# Nanobody substitutions against an antibiotic biosynthesis monooxygenase

The target was an antibiotic biosynthesis monooxygenase from Propionibacteriales, or possibly one domain of it.

Target sequence: MEGHGIVLFVSFTARPGRAQDLQEELLALSEASLREPGCHAYLVHADLEDESRVWLYEHWASEEALHEHDQTAHVAAFVAKLPKLTEAGFDRWETALVRPD

Starting nanobody, numbered sequentially along the chain: QVQLQESGGGLVQAGGSLRLSCAAAGRTSRLYSMGWFRQAPGKEREFVGTMTLGGGITYYADSVKGRFIISRDNAKNTVYLQMNSLKPEDTAVYYCAASSGLNYRASRIDYWGQGTQVTVSS

In silico complex, binder last:
């Protein structure tokens, strides 16, 4: 009886001068995403050494919740802005919690 | 492991059209995007376009924007590249690319197909 869901780690590299803009867009995306029923966490982190790097931590209740998230208007709106904010898009890792028991 | 197989390449006259397909097999459930790169002889592999698999959002390189259209099968394991108004400078080997993220750079692509030749003659 468990389902720790799916945890995502996402990495963005902002275009020069765009790191704050990227952070603001990710915070807006976070606000919308946290209202989704299956969203457990949606956290935006600035890298402490590379000012252009922004990290995103996501925790979804299930693969289904994540798939629904990927189809939302707020995700589509954010993705449409990415070419102006980042040079390369983003890297993304889907992970599962290794349970401590 | 994901396997990508392109098809649909060939020889076409300038101004013509061609449609490429890429079928994905294996562990495809973790893919976020699928798209296309191309490599002309003696050049680096360059971005053509990509699509997010969840929302269907597309990006294109400026050189092909308005002429090339990425689409996908409703079954979700095949993406297409419709190439219209082809020019001789579109001649290249076209590679299907798949990623667990959204990437415009070849160095960040997780999976590649073997490539299919497209030749546009005057």
């Amino acid at each position: 009886m468990e389902g720790h869901g799916i945890v995502l780690f996402v990495s963005f590299t902002a275009r020069p001068g765009r790191a704050q803009d990227l952070q603001e867009e990710l915070l807006a995306l976070s606000e919308a995403s946290l209202r989704e029923p299956g969203c457990h966490a949606y956290l935006v982190h600035a890298d402490l050494e590379d000012e252009s790097r922004v990290w995103l931590y996501e925790h979804w209740a299930s693969e289904e919740a994540l798939h629904e998230h990927d189809q939302t208007a707020h995700v589509a709106a954010f993705v449409a802005k990415l070419p102006k904010l980042t040079e390369a898009g983003f890297d993304r890792w889907e992970t599962a919690l290794v349970r401590p028991d | 492991q994901v396997q990508l197989q392109e098809s649909g390449g060939g020889l076409v006259q300038a101004g013509g059209s061609l449609r490429l397909s890429c079928a994905a097999a294996g562990r495809t459930s973790r893919l976020y995007s699928m798209g296309w790169f191309r490599q002309a002889p003696g050049k680096e592999r360059e971005f053509v376009g990509t699509m997010t698999l969840g929302g269907g959002i597309t990006y294109y390189a400026d050189s092909v924007k308005g002429r090339f259209i990425i689409s996908r099968d409703n079954a979700k394991n095949t993406v297409y590249l419709q190439m219209n108004s082809l020019k001789p400078e579109d001649t290249a080997v076209y590679y299907c690319a798949a990623s667990s993220g959204l990437n415009y750079r070849a160095s960040r692509i997780d999976y590649w197909g073997q490539g299919t030749q497209v030749t546009v003659s005057s």

All structures and outcomes here were computed from predicted models of the binding interface, and none was measured.

## Round 1: L102V

L102, in the binder's CDR3, lay against target F90 and formed a main-chain hydrogen bond with that strand residue. Carrying L102V, the binder was predicted to attach less firmly than the starting design, which remained the current lead.

Valine kept both interactions and also touched target L82, but binder Y104 lost contact with target E87. The shorter, β-branched side chain may have seated the loop less well.

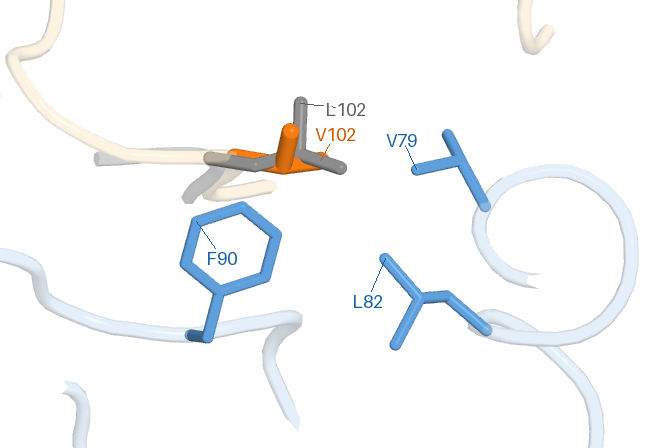
L102V near target V79, L82 and F90, with the old side chain gray, the new one orange and target residues blue. The close-ups each come from a single predicted structure, whose polar contacts are dashed; the description keeps to bonds found in a majority of the models.

## Round 2: Y32M

In CDR1, the binder's Y32 rested on target F90 and R92. All told, the Y32M variant bound more weakly in the model and was dropped.

Methionine retained only the F90 contact. Elsewhere, binder R30 and I57 picked up target E63 and A80, respectively, while binder R105 lost its salt bridge to target E87. Letting go of R92 was a plausible cost, since a tyrosine ring offers arginine a broad face to lie against.

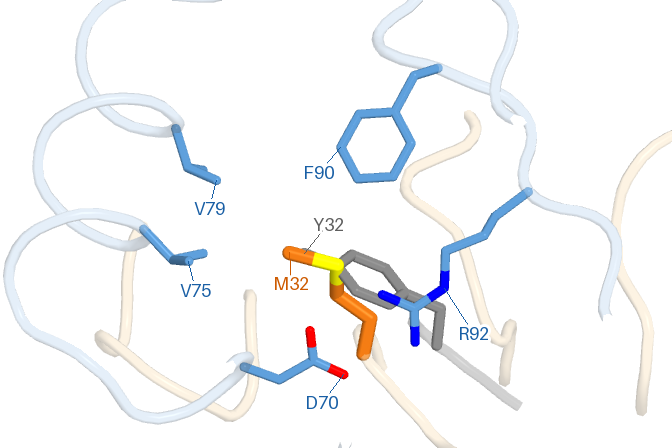
Y32M with target D70, V75, V79, F90 and R92.

## Round 3: Y32G

Y32G removed the same side chain from F90 and R92 altogether. For this binder, the substitution was computed to hinder binding, and tyrosine stayed.

Glycine only grazed R92 and no longer reached F90, probably leaving a gap where the ring had been.

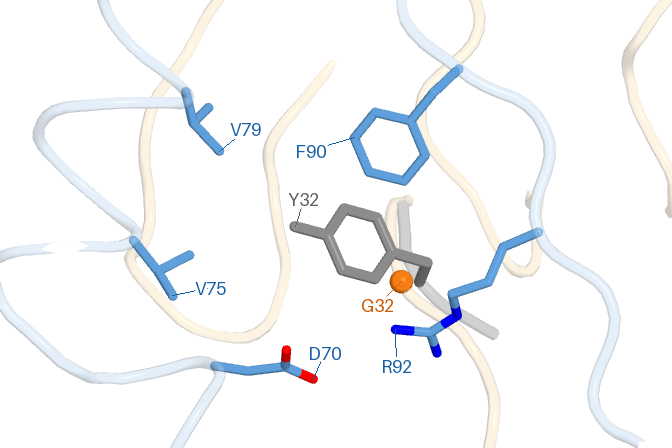
Y32G with target D70, V75, V79, F90 and R92.

## Round 4: G101H

The binder's G101, in CDR3, made only glancing contact with target F90 and R92. With G101H, the binder was expected to attach much less firmly, so the current lead stood.

Histidine pressed against target D91 and R92, but its neighbors paid for it. Binder S100 and N103 lost hydrogen bonds to the target backbone at R92 and F90, respectively, and Y104 came off E87. The added bulk seems to have disturbed the loop's fit along the strand.

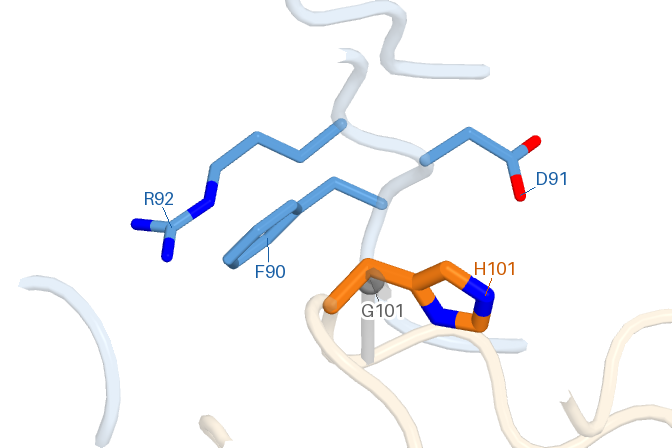
G101H beside target F90, D91 and R92.

## Round 5: Y104P

Further along CDR3, the binder's Y104 covered the target loop at E87, A88 and G89. Overall, the Y104P variant was predicted to bind far more weakly and was discarded.

The model could not place this variant reliably, so there were no new contacts to interpret. Proline removes the aromatic surface and restricts the backbone, and either could have been responsible.

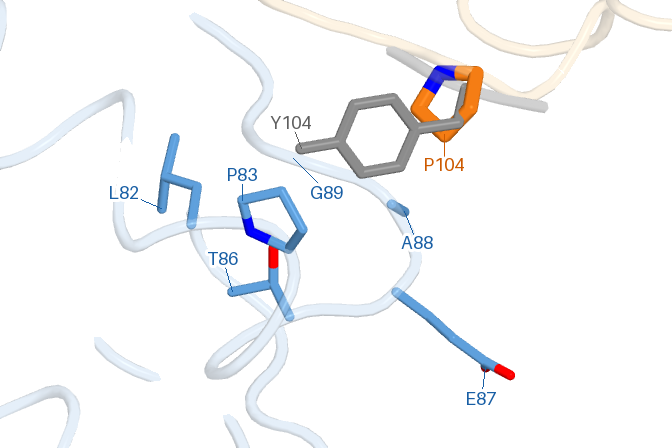
Y104P with target L82, P83 and the T86–G89 loop.

## Round 6: G55I

G55, in the binder's CDR2, just brushed D70 on a target helix. G55I hindered binding in the calculation and was not kept.

Isoleucine settled against target Q71 and A76, so the contacts alone did not explain the loss. Glycine tolerates backbone angles that other residues resist, and this loop may have depended on that freedom.

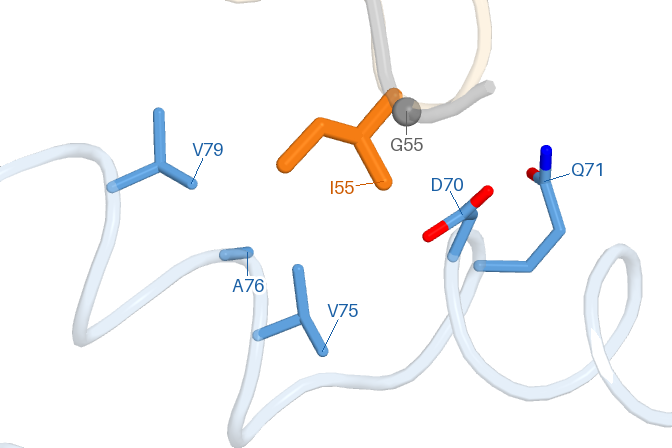
G55I near target D70, Q71, V75, A76 and V79.

## Round 7: R108K

The binder's R108, in CDR3, formed a salt bridge with target D91. Carrying R108K, the binder was predicted to attach about as firmly, and the current lead was unchanged.

Lysine made the same salt bridge, suggesting that nothing here required arginine's guanidinium group.

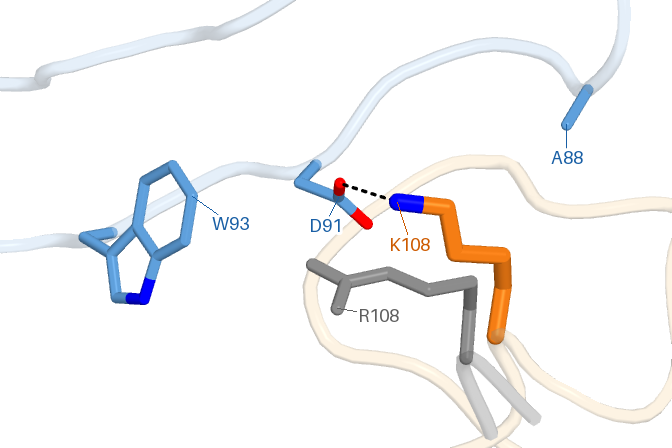
R108K with target A88, D91 and W93.

## Round 8: Y32H

Y32H put a smaller, more polar ring where the binder's tyrosine met target F90 and R92. On balance, this variant bound more weakly in the model and was set aside.

Like methionine, histidine held F90 but lost R92. Aromatic character was evidently insufficient, and reaching R92 looked more important.

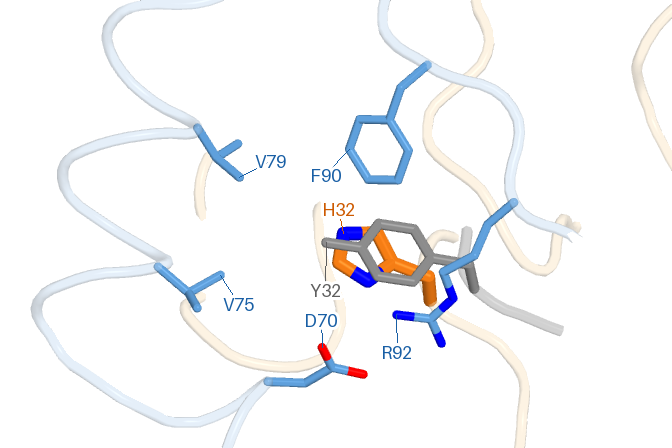
Y32H with target D70, V75, V79, F90 and R92.

## Round 9: G54S

The binder's G54, in CDR2, lay at the fringe of target D70 and Q71. G54S was computed to be essentially neutral for binding and was not adopted.

Serine hydrogen-bonded to both the backbone and side chain of target H67 and touched D70. Binder Y104 also gained hydrogen bonds to target L82 and T86. The lack of benefit was not obvious from these contacts, though new hydrogen bonds often merely replace those made with water.

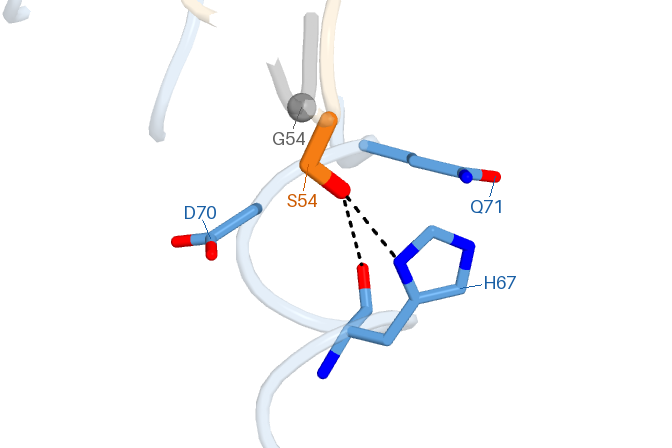
G54S beside target H67, D70 and Q71.

## Round 10: R108S

R108S replaced the binder arginine that paired with target D91 by a short, uncharged residue. The binder was expected to attach with much the same firmness, and R108 stayed.

Serine scarcely reached D91. Together with the lysine result, this implied that the salt bridge contributed little, perhaps because binder N103 also hydrogen-bonded to D91 in the current lead.

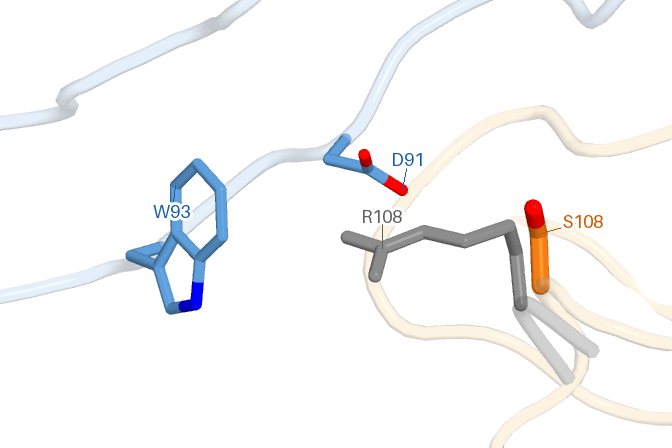
R108S with target D91 and W93.

## Round 11: G101P

G101P placed a rigid ring at the CDR3 glycine that skimmed target F90 and R92. All told, the variant's predicted binding was far weaker, and it was dropped.

No trustworthy binding pose emerged. Proline lacks an amide hydrogen and has a narrow range of backbone angles, which probably suited this closely hydrogen-bonded stretch poorly.

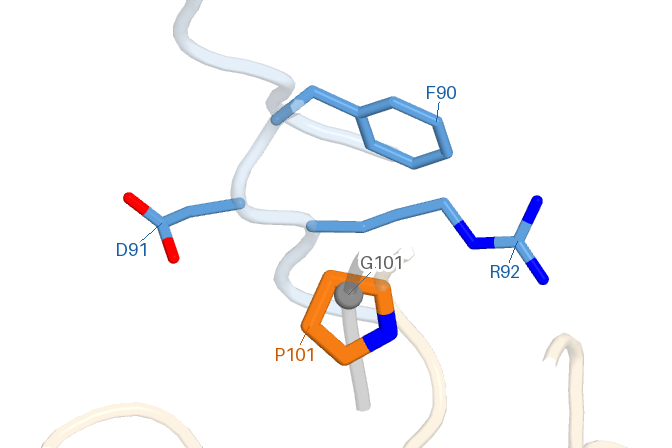
G101P beside target F90, D91 and R92.

## Round 12: Y32R

Y32R exchanged the binder ring lying on target F90 and R92 for a long, positive side chain. In the model this made little difference to binding, so tyrosine was retained.

Arginine gave up F90 but stayed against R92 and formed salt bridges with target D70 and E94. These gains may have been offset by the like charge of R92 and by losses elsewhere: binder Y59 released target V79, and Y104 released E87. Of the replacements at position 32, only arginine kept substantial contact with R92, and only arginine matched tyrosine.

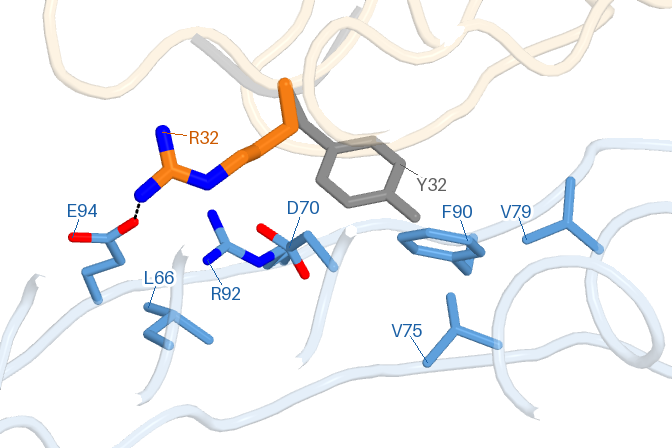
Y32R among target D70, F90, R92 and E94.

## Round 13: R30Y

R30, in the binder's CDR1, made a salt bridge with E94 on the target strand. Carrying R30Y, the binder was predicted to hold on about equally well, leaving the current lead in place.

Tyrosine leaned on E94 without any charge pairing. A positive charge thus appeared dispensable at this position.

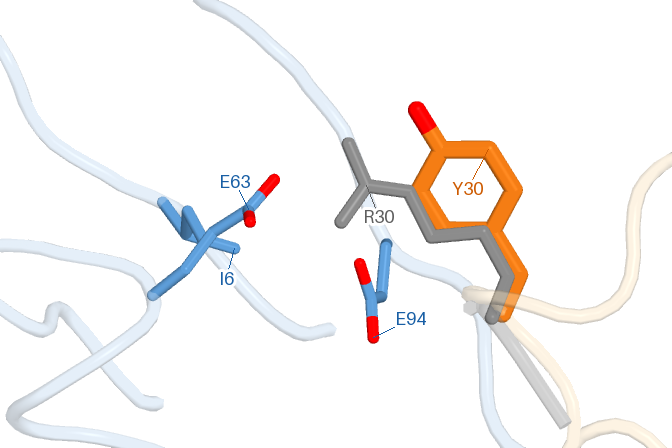
R30Y with target I6, E63 and E94.

## Round 14: G101F

G101F introduced a large hydrophobic ring where the binder's glycine passed lightly over target F90 and R92. The variant was computed to bind much more weakly and was rejected.

Its position on the target could not be modelled with confidence. Histidine, proline and phenylalanine had now all fared badly, suggesting that the loop needed glycine's small size, its flexibility, or both.

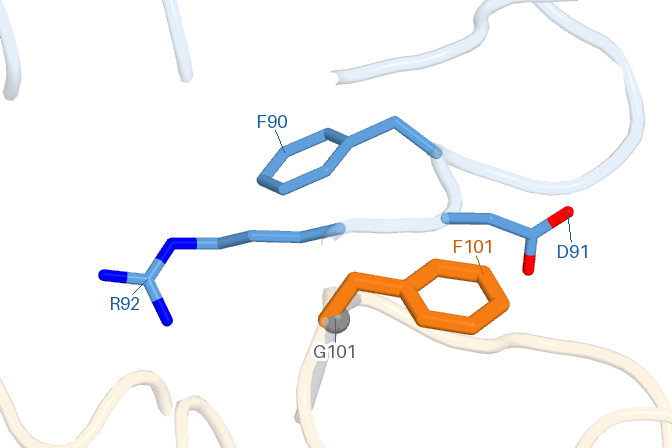
G101F, with the variant laid onto the earlier design's pose, beside target F90, D91 and R92.

## Round 15: S100Y

The binder's S100, in CDR3, hydrogen-bonded to target R92 through its own backbone, and its hydroxyl bonded to the R92 backbone. For this binder, S100Y was predicted to help binding, and the variant became the current lead.

Tyrosine kept the bond from its backbone but lost the one that serine's hydroxyl had made, so the contacts did not account for the gain. The ring may have steadied the loop.

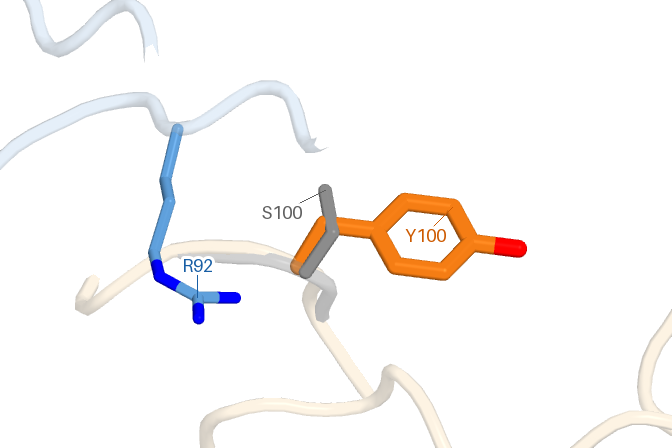
S100Y next to target R92.

## Round 16: G55F

On the S100Y background, G55F added a ring at the CDR2 glycine bordering target D70. The binder was expected to attach less firmly, and glycine stayed.

Phenylalanine spread over target Q71, T72 and A76. As with isoleucine, extra contact came with a poorer outcome, again hinting that the loop preferred glycine's backbone freedom.

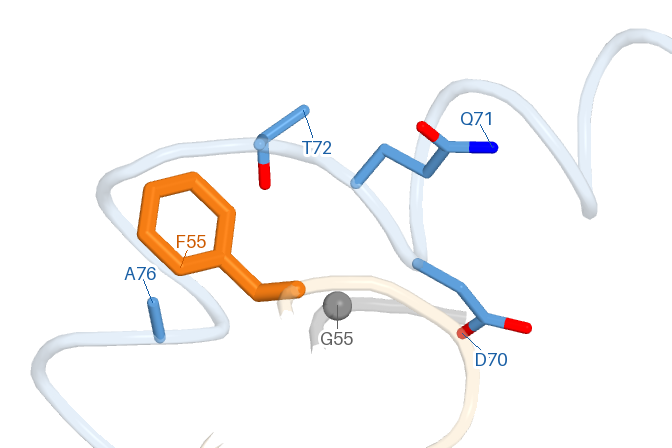
G55F near target D70, Q71, T72 and A76.

## Round 17: Y100Q

The binder's Y100 held target R92 through a backbone hydrogen bond. Overall, the Y100Q variant bound more weakly in the model than the current lead, so Y100 was kept.

Glutamine preserved that bond, but binder R30 lost the salt bridges it made to target E63 and E94 in the current lead. Since serine, tyrosine and glutamine all made the backbone bond, tyrosine's advantage may have been indirect, through the positioning of nearby loops.

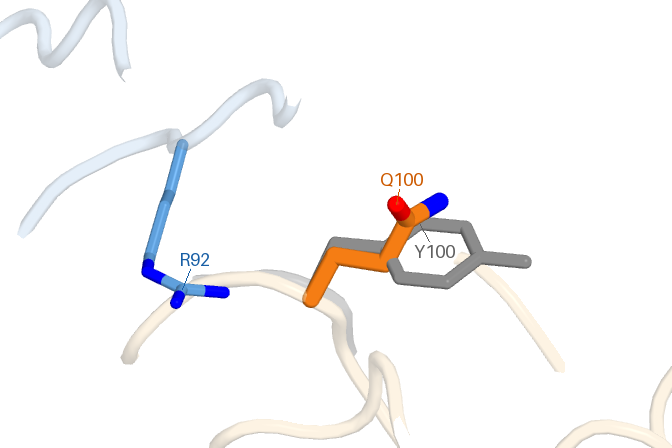
Y100Q next to target R92.

## Round 18: R30S

In the current lead, binder R30 lay against target E94 and formed salt bridges with both it and E63. R30S improved predicted binding and was carried forward alongside S100Y.

Serine hydrogen-bonded to E94, and its backbone bonded to target R92, although binder Y59 lost its hold on target V79. The short side chain may have let CDR1 approach the strand more closely. Exposed salt bridges between flexible side chains are often worth little, consistent with the neutral R30Y result.

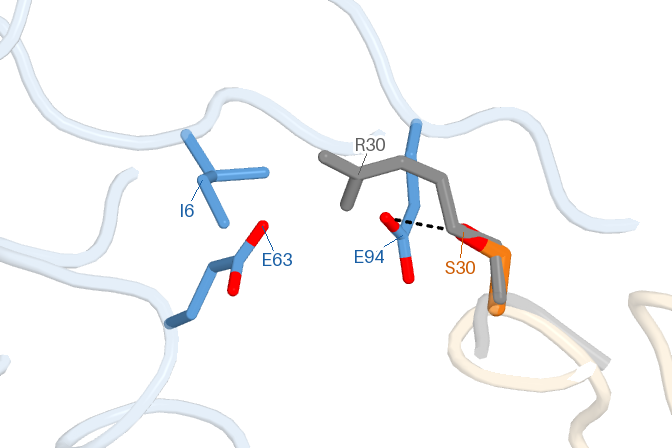
R30S with target I6, E63 and E94.

## The final design: R30S+S100Y

The best design overall carried R30S+S100Y. It was predicted to bind far more strongly than the starting nanobody, with a confidently modelled interface.

Final sequence: QVQLQESGGGLVQAGGSLRLSCAAAGRTSSLYSMGWFRQAPGKEREFVGTMTLGGGITYYADSVKGRFIISRDNAKNTVYLQMNSLKPEDTAVYYCAASYGLNYRASRIDYWGQGTQVTVSS

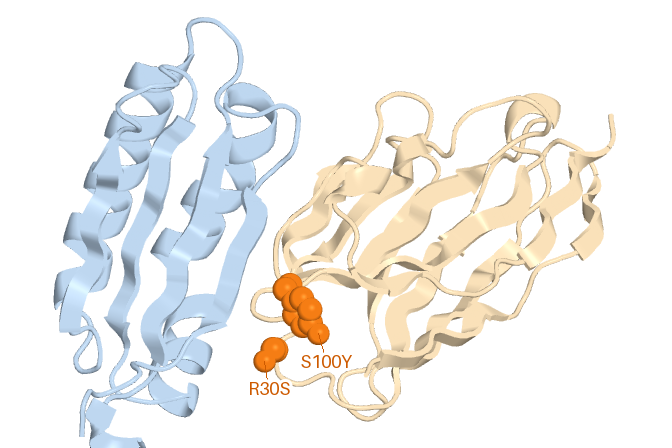
The final complex, with the target pale blue, the binder pale orange and the side chains of R30S+S100Y as orange spheres.

## What this target wants from a binder

The predictions favored close hydrogen bonding along the target's F90–E94 strand, made by binder S30, Y100, L102 and N103. They preferred a small polar serine at binder position 30, tyrosine at 100, leucine over valine at 102, and glycine at 101. Position 32 did best with a side chain reaching target R92, either tyrosine or arginine.

Binder Y104 covered target P83, A88 and G89, and R105 paired with E87, while I57 and Y59 supplied hydrophobic contact with the helical residues A76, V79 and P83. Of these binder positions, only 104 was varied, so the needs of the others remained untested.

The models argued against bulky residues at binder positions 55 and 101, proline at 101 or 104, and losing the R92 contact at 32. Neither the positive charge at 108 nor added hydrogen bonds at 54 brought a clear predicted benefit.